# Mutations in a minibinder against a LAGLIDADG homing endonuclease

The binder covered a surface of its target, a LAGLIDADG homing endonuclease, formed mainly by β-strands and rich in aromatic side chains.

Target sequence: MHLLSKFTEELKEDNYNIRYGTKIQRTAKVFSYTFWRTECEGEVFWSVQGNNSDGSTFITTQYFGPEEEAKRYQQEIILHHPEEKKIKMIYYASCVSGMNCVNISSTIVRHFKDKNNVLYFEYRLVKLKRRPYPYRML

Starting minibinder, 70 residues: GFPQETVIELVFRYARSLTPEEVEIGDTMPIGDALPPKYFEFEGKHYAVQIRKISDDRPPLHDLEAEQLN

Predicted complex (target, then binder):
């Protein structure tokens, strides 16, 4: 027996073509999902922002290249306060798996959303440098 | 809505399933158009997932739709 359940959300998908470290301004409505693609120096990433029923928000990015390279990449999320420019929260998550999320608690969402239920954040991809020194692998 | 883990799994399965042609069609299709749905099973439930374009900002923007088939 099959049951058909559909989620249909207004997902804003952007296809960015940027360099590592470039900040992209984004908004998130606390009741919707967004889905976007980033091409960054020949590498492909896909990102999702969504909301949970408890009022929390998640943002996740996955690297779509070779699995052995995935640990080099992180997303950085800078959440901006709507009224106080110097107040911000900074989050990091690995791009190895979509389950590595930035999770913004419901308490933080309530304090940082504006009067229109919109969060303002900056998104960027960070490429981690290799260790500069060799060391034993044993 | 759907649980966070379900949304993440479905969206990234959808993304992984896209061919380069489908990505280009999504990039160039008019606002309001959608790609054909794709179907996935996750944790014993069946879903239909569909992207709809909702903005013509470059790069293109899309809606994501998913249906659970039960």
């Amino acid at each position: 027996m099959h049951l058909l359940s559909k989620f249909t959300e207004e997902l804003k998908e952007d296809n960015y073509n940027i360099r590592y470290g470039t900040k992209i301004q984004r908004t998130a409505k606390v009741f919707s999902y967004t889905f976007w693609r980033t091409e960054c120096e020949g590498e492909v990433f896909w990102s999702v922002q969504g909301n949970n029923s408890d009022g929390s928000t998640f943002i996740t990015t996955q690297y779509f290249g070779p699995e052995e390279e995935a640990k080099r990449y992180q997303q950085e999320i800078i959440l901006h306060h709507p009224e106080e420019k110097k107040i911000k929260m900074i989050y990091y998550a690995s791009c190895v798996s979509g389950m590595n999320c930035v999770n913004i608690s419901s308490t933080i969402v309530r304090h940082f959303k504006d009067k229109n239920n919109v969060l303002y954040f900056e998104y960027r991809l960070v490429k981690l440098k290799r260790r500069p020194y060799p060391y034993r692998m044993l | 809505g759907f649980p966070q883990e379900t949304v993440i799994e479905l969206v990234f399965r959808y993304a992984r399933s896209l061919t380069p042609e489908e990505v280009e069609i999504g990039d160039t299709m008019p606002i309001g158009d959608a790609l054909p749905p794709k179907y996935f099973e996750f944790e014993g439930k069946h879903y239909a997932v569909q992207i709809r374009k909702i903005s013509d900002d470059r790069p293109p923007l899309h809606d994501l739709e998913a249906e659970q088939l039960n």

All structures and binding outcomes here were computed, and none was measured.

In the starting design, helix 1 of the binder lay across target residues Y33, F35, W46, V48, F58, T60 and F64, with binder Q4 hydrogen-bonded to target N52 and N103. Binder strand 4 rested against target K6 and F7. Each mutant was made from the best design so far, and mutations always refer to binder residues.

## D63→T

D63, in strand 4, had no stable contact with the target. Under D63→T, predicted affinity fell sharply, and the starting design was retained. The mutant could not be placed reliably on the target, so contacts did not explain the loss.

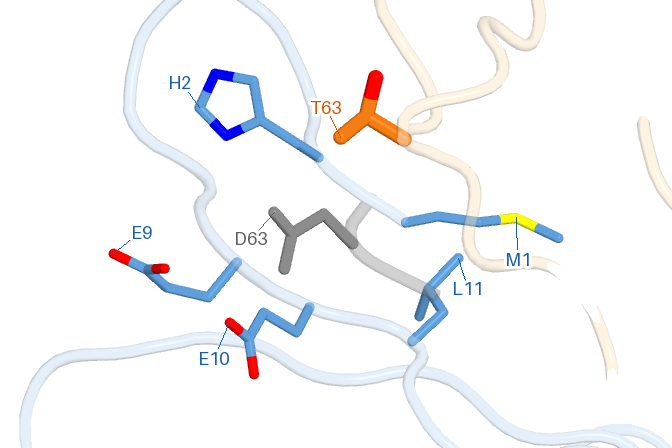
D63→T is shown with the old side chain in gray, the new one in orange, and target M1, H2, E9, E10 and L11 in blue. Dashes in these pictures mark polar contacts in a single prediction; a bond that most other predictions lack is treated as absent in the text.

## P59→S and N70→D

Loop residue P59 rested against target N15, while the terminal N70 had no lasting partner. The predicted effect of P59→S with N70→D was strongly detrimental, and both were discarded. No dependable pose emerged. Losing the rigid proline may have loosened the loop, although the added negative charge could also have contributed.

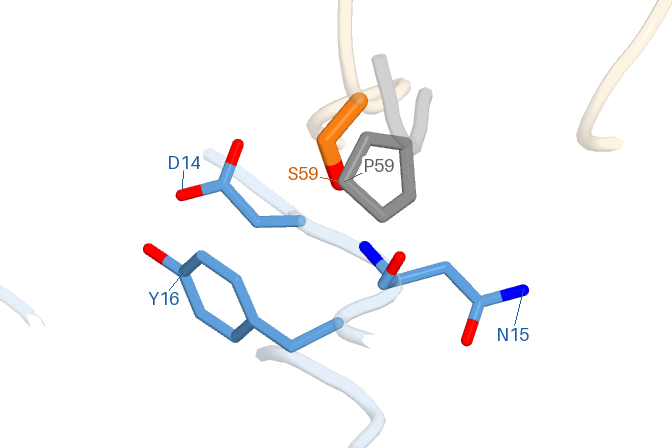
P59→S is shown near target D14, N15 and Y16, with the mutant overlaid on the earlier pose.

## P59→F

This mutant changed only the proline that touched target N15. Introducing P59→F greatly lowered predicted affinity, and it was not kept. Its position on the target was uncertain. Both a small polar replacement and a large aromatic one had now fared poorly, suggesting that proline's restraint on the backbone mattered.

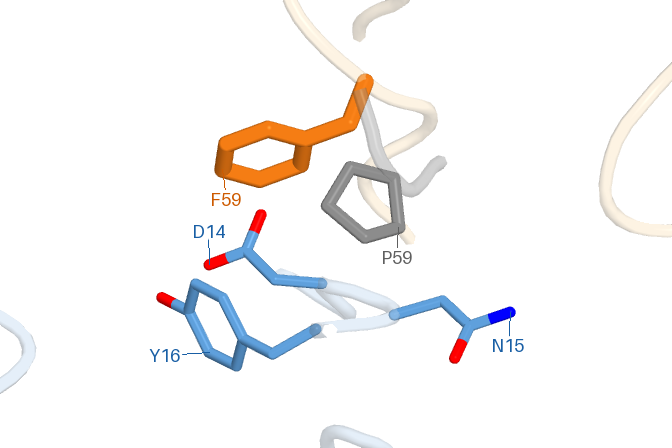
P59→F is superimposed on the earlier pose beside target D14, N15 and Y16.

## H46→K and N70→F

Neither H46, in strand 3, nor N70 contacted the target consistently. Versus the best design so far, the mutant carrying H46→K and N70→F was predicted to bind worse and was set aside. It gave no reliable pose, and the loss could not be assigned to either mutation.

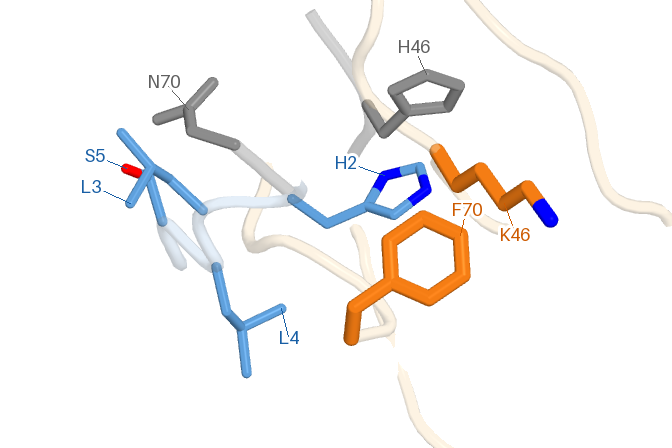
H46→K and N70→F are overlaid on the earlier pose, with target H2, L3, L4 and S5.

## E67→L

E67, in strand 4, only grazed target L4. Under E67→L, computed affinity dropped steeply, leaving the starting design in place. The exchange of a charged side chain for a hydrophobic one left the binding mode unresolved, and the faint original contact did not account for so large a loss.

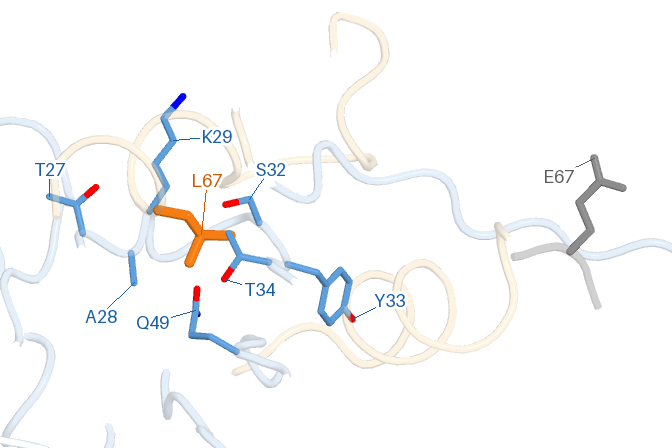
E67→L is laid onto the earlier pose, with target residues including T27, S32, Y33 and T34.

## A66→I and Q68→P

In strand 4, A66 brushed target S5 and Q68 brushed target L3. The predicted effect of A66→I with Q68→P was strongly favorable, and both were carried forward.

Neither new side chain held a stable target contact, but the binder shifted. The backbone of binder F2 gained a hydrogen bond to target Y33, while binder Y14 and V23 settled against target F35 and W46, respectively. Isoleucine favors extended strands and proline restricts the backbone, so the pair may have reshaped the end of strand 4 to suit a different placement. Their individual contributions were not separated.

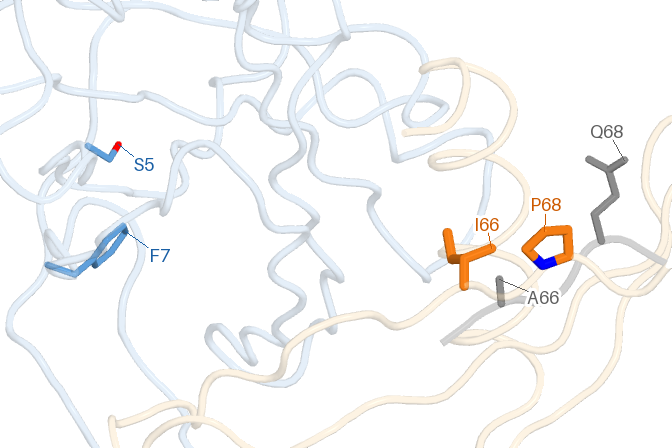
A66→I and Q68→P are shown with target S5 and F7.

## V7→I and V11→L

In helix 1, V7 lay against target Y33 and F58, and V11 against target F35 and V48. Introducing V7→I and V11→L left predicted affinity about the same, and the pair was not adopted. Both larger side chains kept the same partners, while binder I8 lost contact with target G98. The extra carbons apparently added little where valines already met the hydrophobic surface.

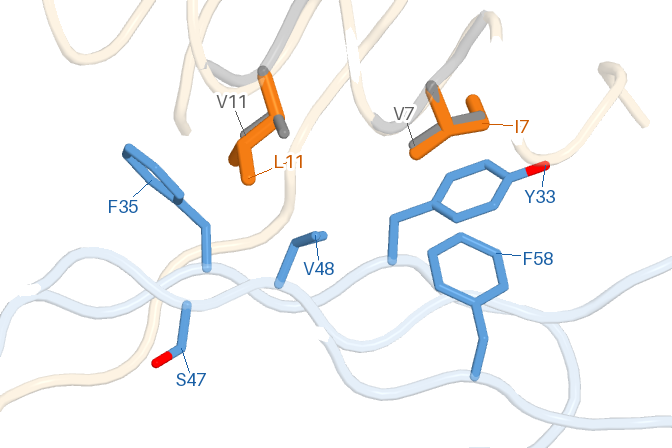
V7→I and V11→L are shown against target Y33, F35, S47, V48 and F58.

## G26→L

G26, in helix 2, had no persistent target contact. Versus the best design so far, G26→L was predicted to bind better, and it was kept.

The leucine reached target W46, and binder R16 gained a hydrogen bond to target Q62. Binder I8, V23 and L61 lost their respective contacts with target G98, W46 and T34. Covering the tryptophan ring with a hydrophobic side chain probably helped, and replacing a flexible glycine may also have steadied the helix.

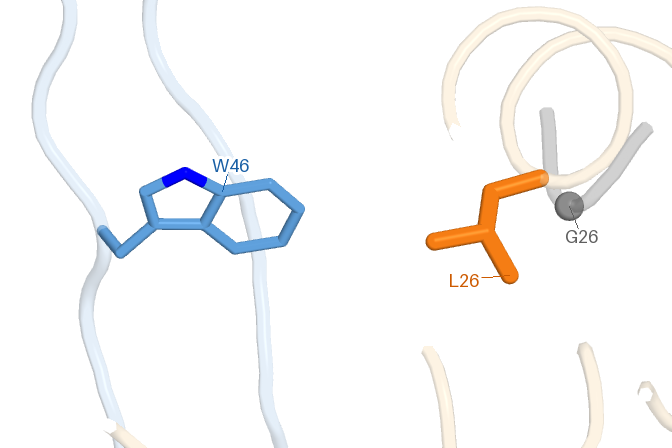
G26→L is shown beside target W46.

## V11→Y and L61→V

V11 touched target F35 and V48, while L61, in strand 4, lay against target R26 and W36. Under V11→Y and L61→V, modelled affinity moved downward, and neither was retained.

The tyrosine kept valine's partners, added target W46 and S47, and hydrogen-bonded to the S47 backbone. Binder V61 kept target R26 but exchanged W36 for T34. The bulky ring may have crowded the helix against the sheet, or the lost tryptophan contact may have outweighed the gains.

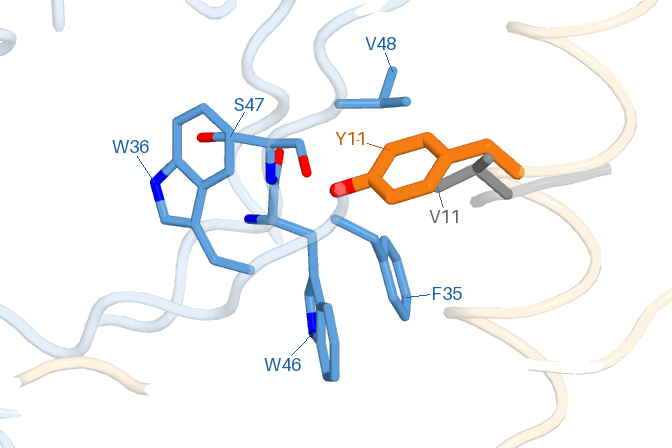
V11→Y is shown among target F35, W36, W46, S47 and V48.

## E24→R

E24, in helix 2, had no regular partner on the target. The predicted effect of E24→R was neutral, and glutamate stayed. Arginine formed no lasting contact either, which probably explained why reversing the charge mattered so little.

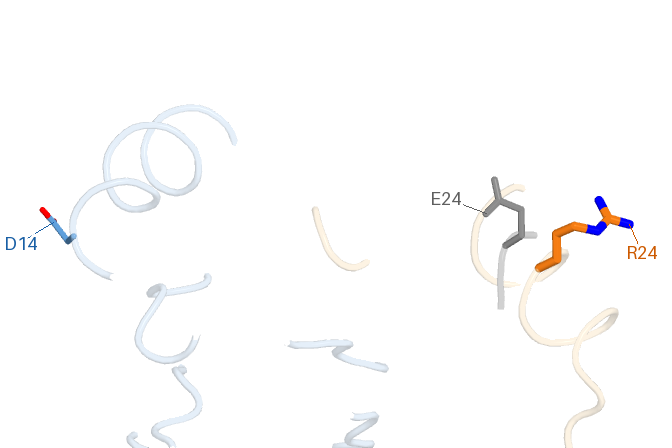
E24→R is shown with target D14.

## I8→P

I8, within helix 1, sat against target F58 and T60. Introducing I8→P lowered predicted affinity severely, and it was rejected.

Proline retained only target F58. Binder F2 lost its hydrogen bond to target Y33, and binder V7 and L64 lost contact with target F58 and Y33, respectively. New contacts from binder D27, R58 and P60 to the target loop at N15 and Y16 did not compensate. Proline lacks the amide hydrogen needed for helical hydrogen bonding and probably distorted the main binding helix.

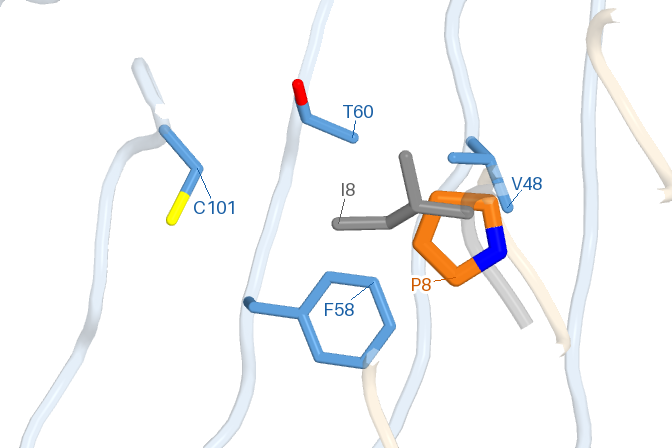
I8→P is shown with target V48, F58, T60 and C101.

## I51→L

I51, in strand 3, contacted target F35. Versus the best design so far, I51→L was predicted to bind about equally well and was not taken up. Leucine met the same ring, and binder P60 gained contact with target Y16. The two isomers appeared interchangeable here.

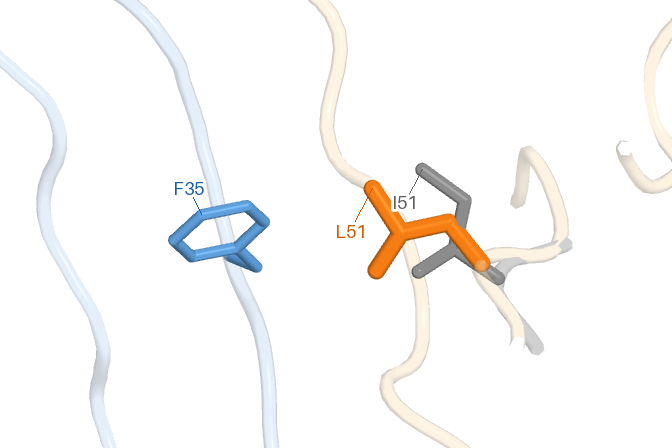
I51→L is shown next to target F35.

## R58→I

Loop residue R58 made only glancing contact with target Y16, I24 and R26. Under R58→I, computed affinity hardly moved, and arginine was retained. Isoleucine still skimmed target I24 and R26, suggesting that the position was too loosely engaged for its charge to matter much.

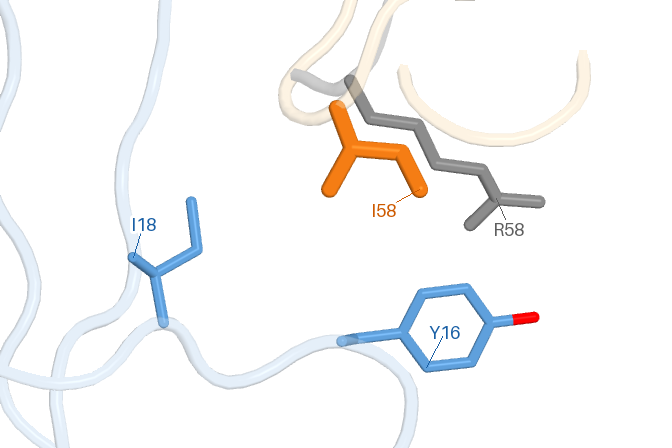
R58→I is shown with target Y16 and I18.

## V11→A

V11 faced target F35 and V48 from helix 1. The predicted effect of V11→A was favorable, and it was carried forward.

Alanine kept both partners. Binder L64 moved its side-chain contact from target Y33 to F35, and binder I66 came to rest on Y33. A smaller residue may have let helix 1 and strand 4 fit more closely around these rings. That reading was consistent with the lack of gain from leucine and the loss with tyrosine, although each had come with a second mutation.

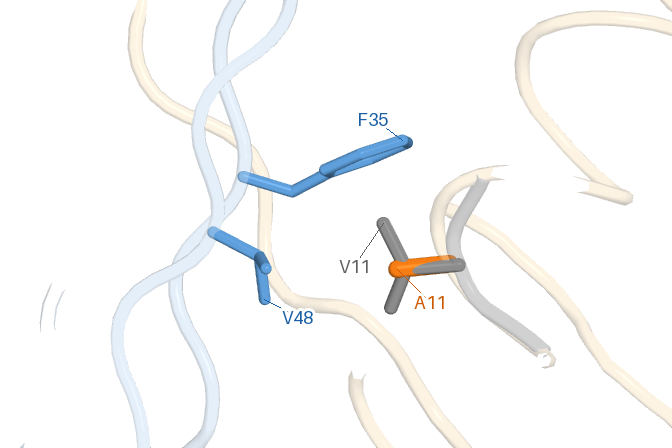
V11→A is shown facing target F35 and V48.

## H62→Y

H62, in strand 4, shared a backbone-to-backbone hydrogen bond with target F35. Introducing H62→Y kept predicted affinity roughly level, and histidine stayed. Tyrosine preserved the bond and added packing against F35, while binder P59 lost its packing against target R26. The main interaction here probably came from the backbone, which either residue could supply.

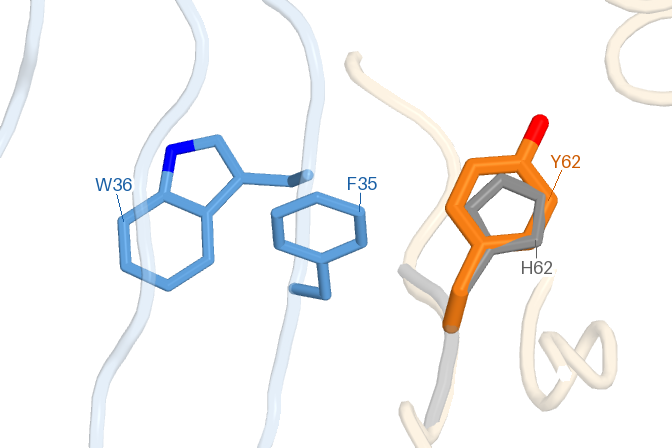
H62→Y is shown with target F35 and W36, with the old binder overlaid on the new pose.

## I51→A

This mutation shortened the strand 3 side chain that lay against target F35. Versus the best design so far, I51→A was expected to bind about as well, and it was not adopted. Alanine scarcely reached F35, and binder A11 lost contact with that ring while binder Y14 gained it. The tyrosine may have compensated, and the neutral leucine mutant likewise suggested a tolerant position.

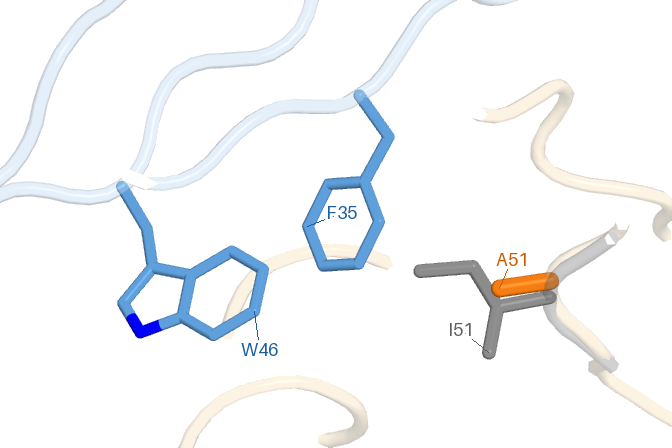
I51→A is shown with target F35 and W46.

## The design carrying V11→A, G26→L, A66→I and Q68→P

The best design overall combined these four mutations. It was predicted to bind far better than the starting design, and its interface was modelled with confidence.

Final sequence: GFPQETVIELAFRYARSLTPEEVEILDTMPIGDALPPKYFEFEGKHYAVQIRKISDDRPPLHDLEIEPLN

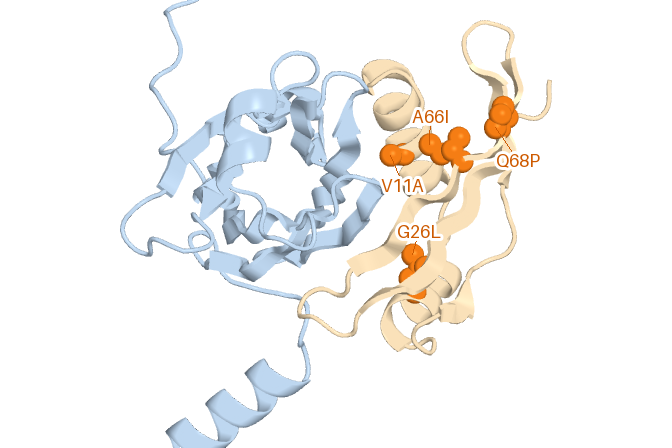
The final complex is shown with the target in pale blue, the binder in pale orange, and side chains that differ from the start as orange spheres.

The predictions favored an intact helix laying hydrophobic side chains across the target's aromatic sheet. Binder V7 and I8 covered target Y33, F58 and T60, while binder F12, A15 and L18 gathered around target W46. At position 11, facing target F35 and V48, the small alanine fared best. Polar side chains flanked this patch, with binder Q4 hydrogen-bonded to target N52 and N103, and binder R16 to target Q62.

The favored pose also paired strand 4 with the target, through backbone hydrogen bonds from binder H62 and L64 to target F35 and Y33. Hydrophobic L61 and I66 on that strand covered target W36 and Y33, and binder P59 met target I24, R26 and R37. Isoleucine at 66 and proline at 68 were favored as a pair. Leucine was preferred to glycine at 26, although its contact with target W46 did not persist in the final model.

Binder positions 24, 51, 58 and 62 tolerated the replacements tested without predicted gain. The predictions argued against proline at position 8 and against tyrosine at 11 combined with valine at 61. In the starting design, they also disfavored D63→T, E67→L, the H46→K and N70→F pair, and both mutants that replaced P59.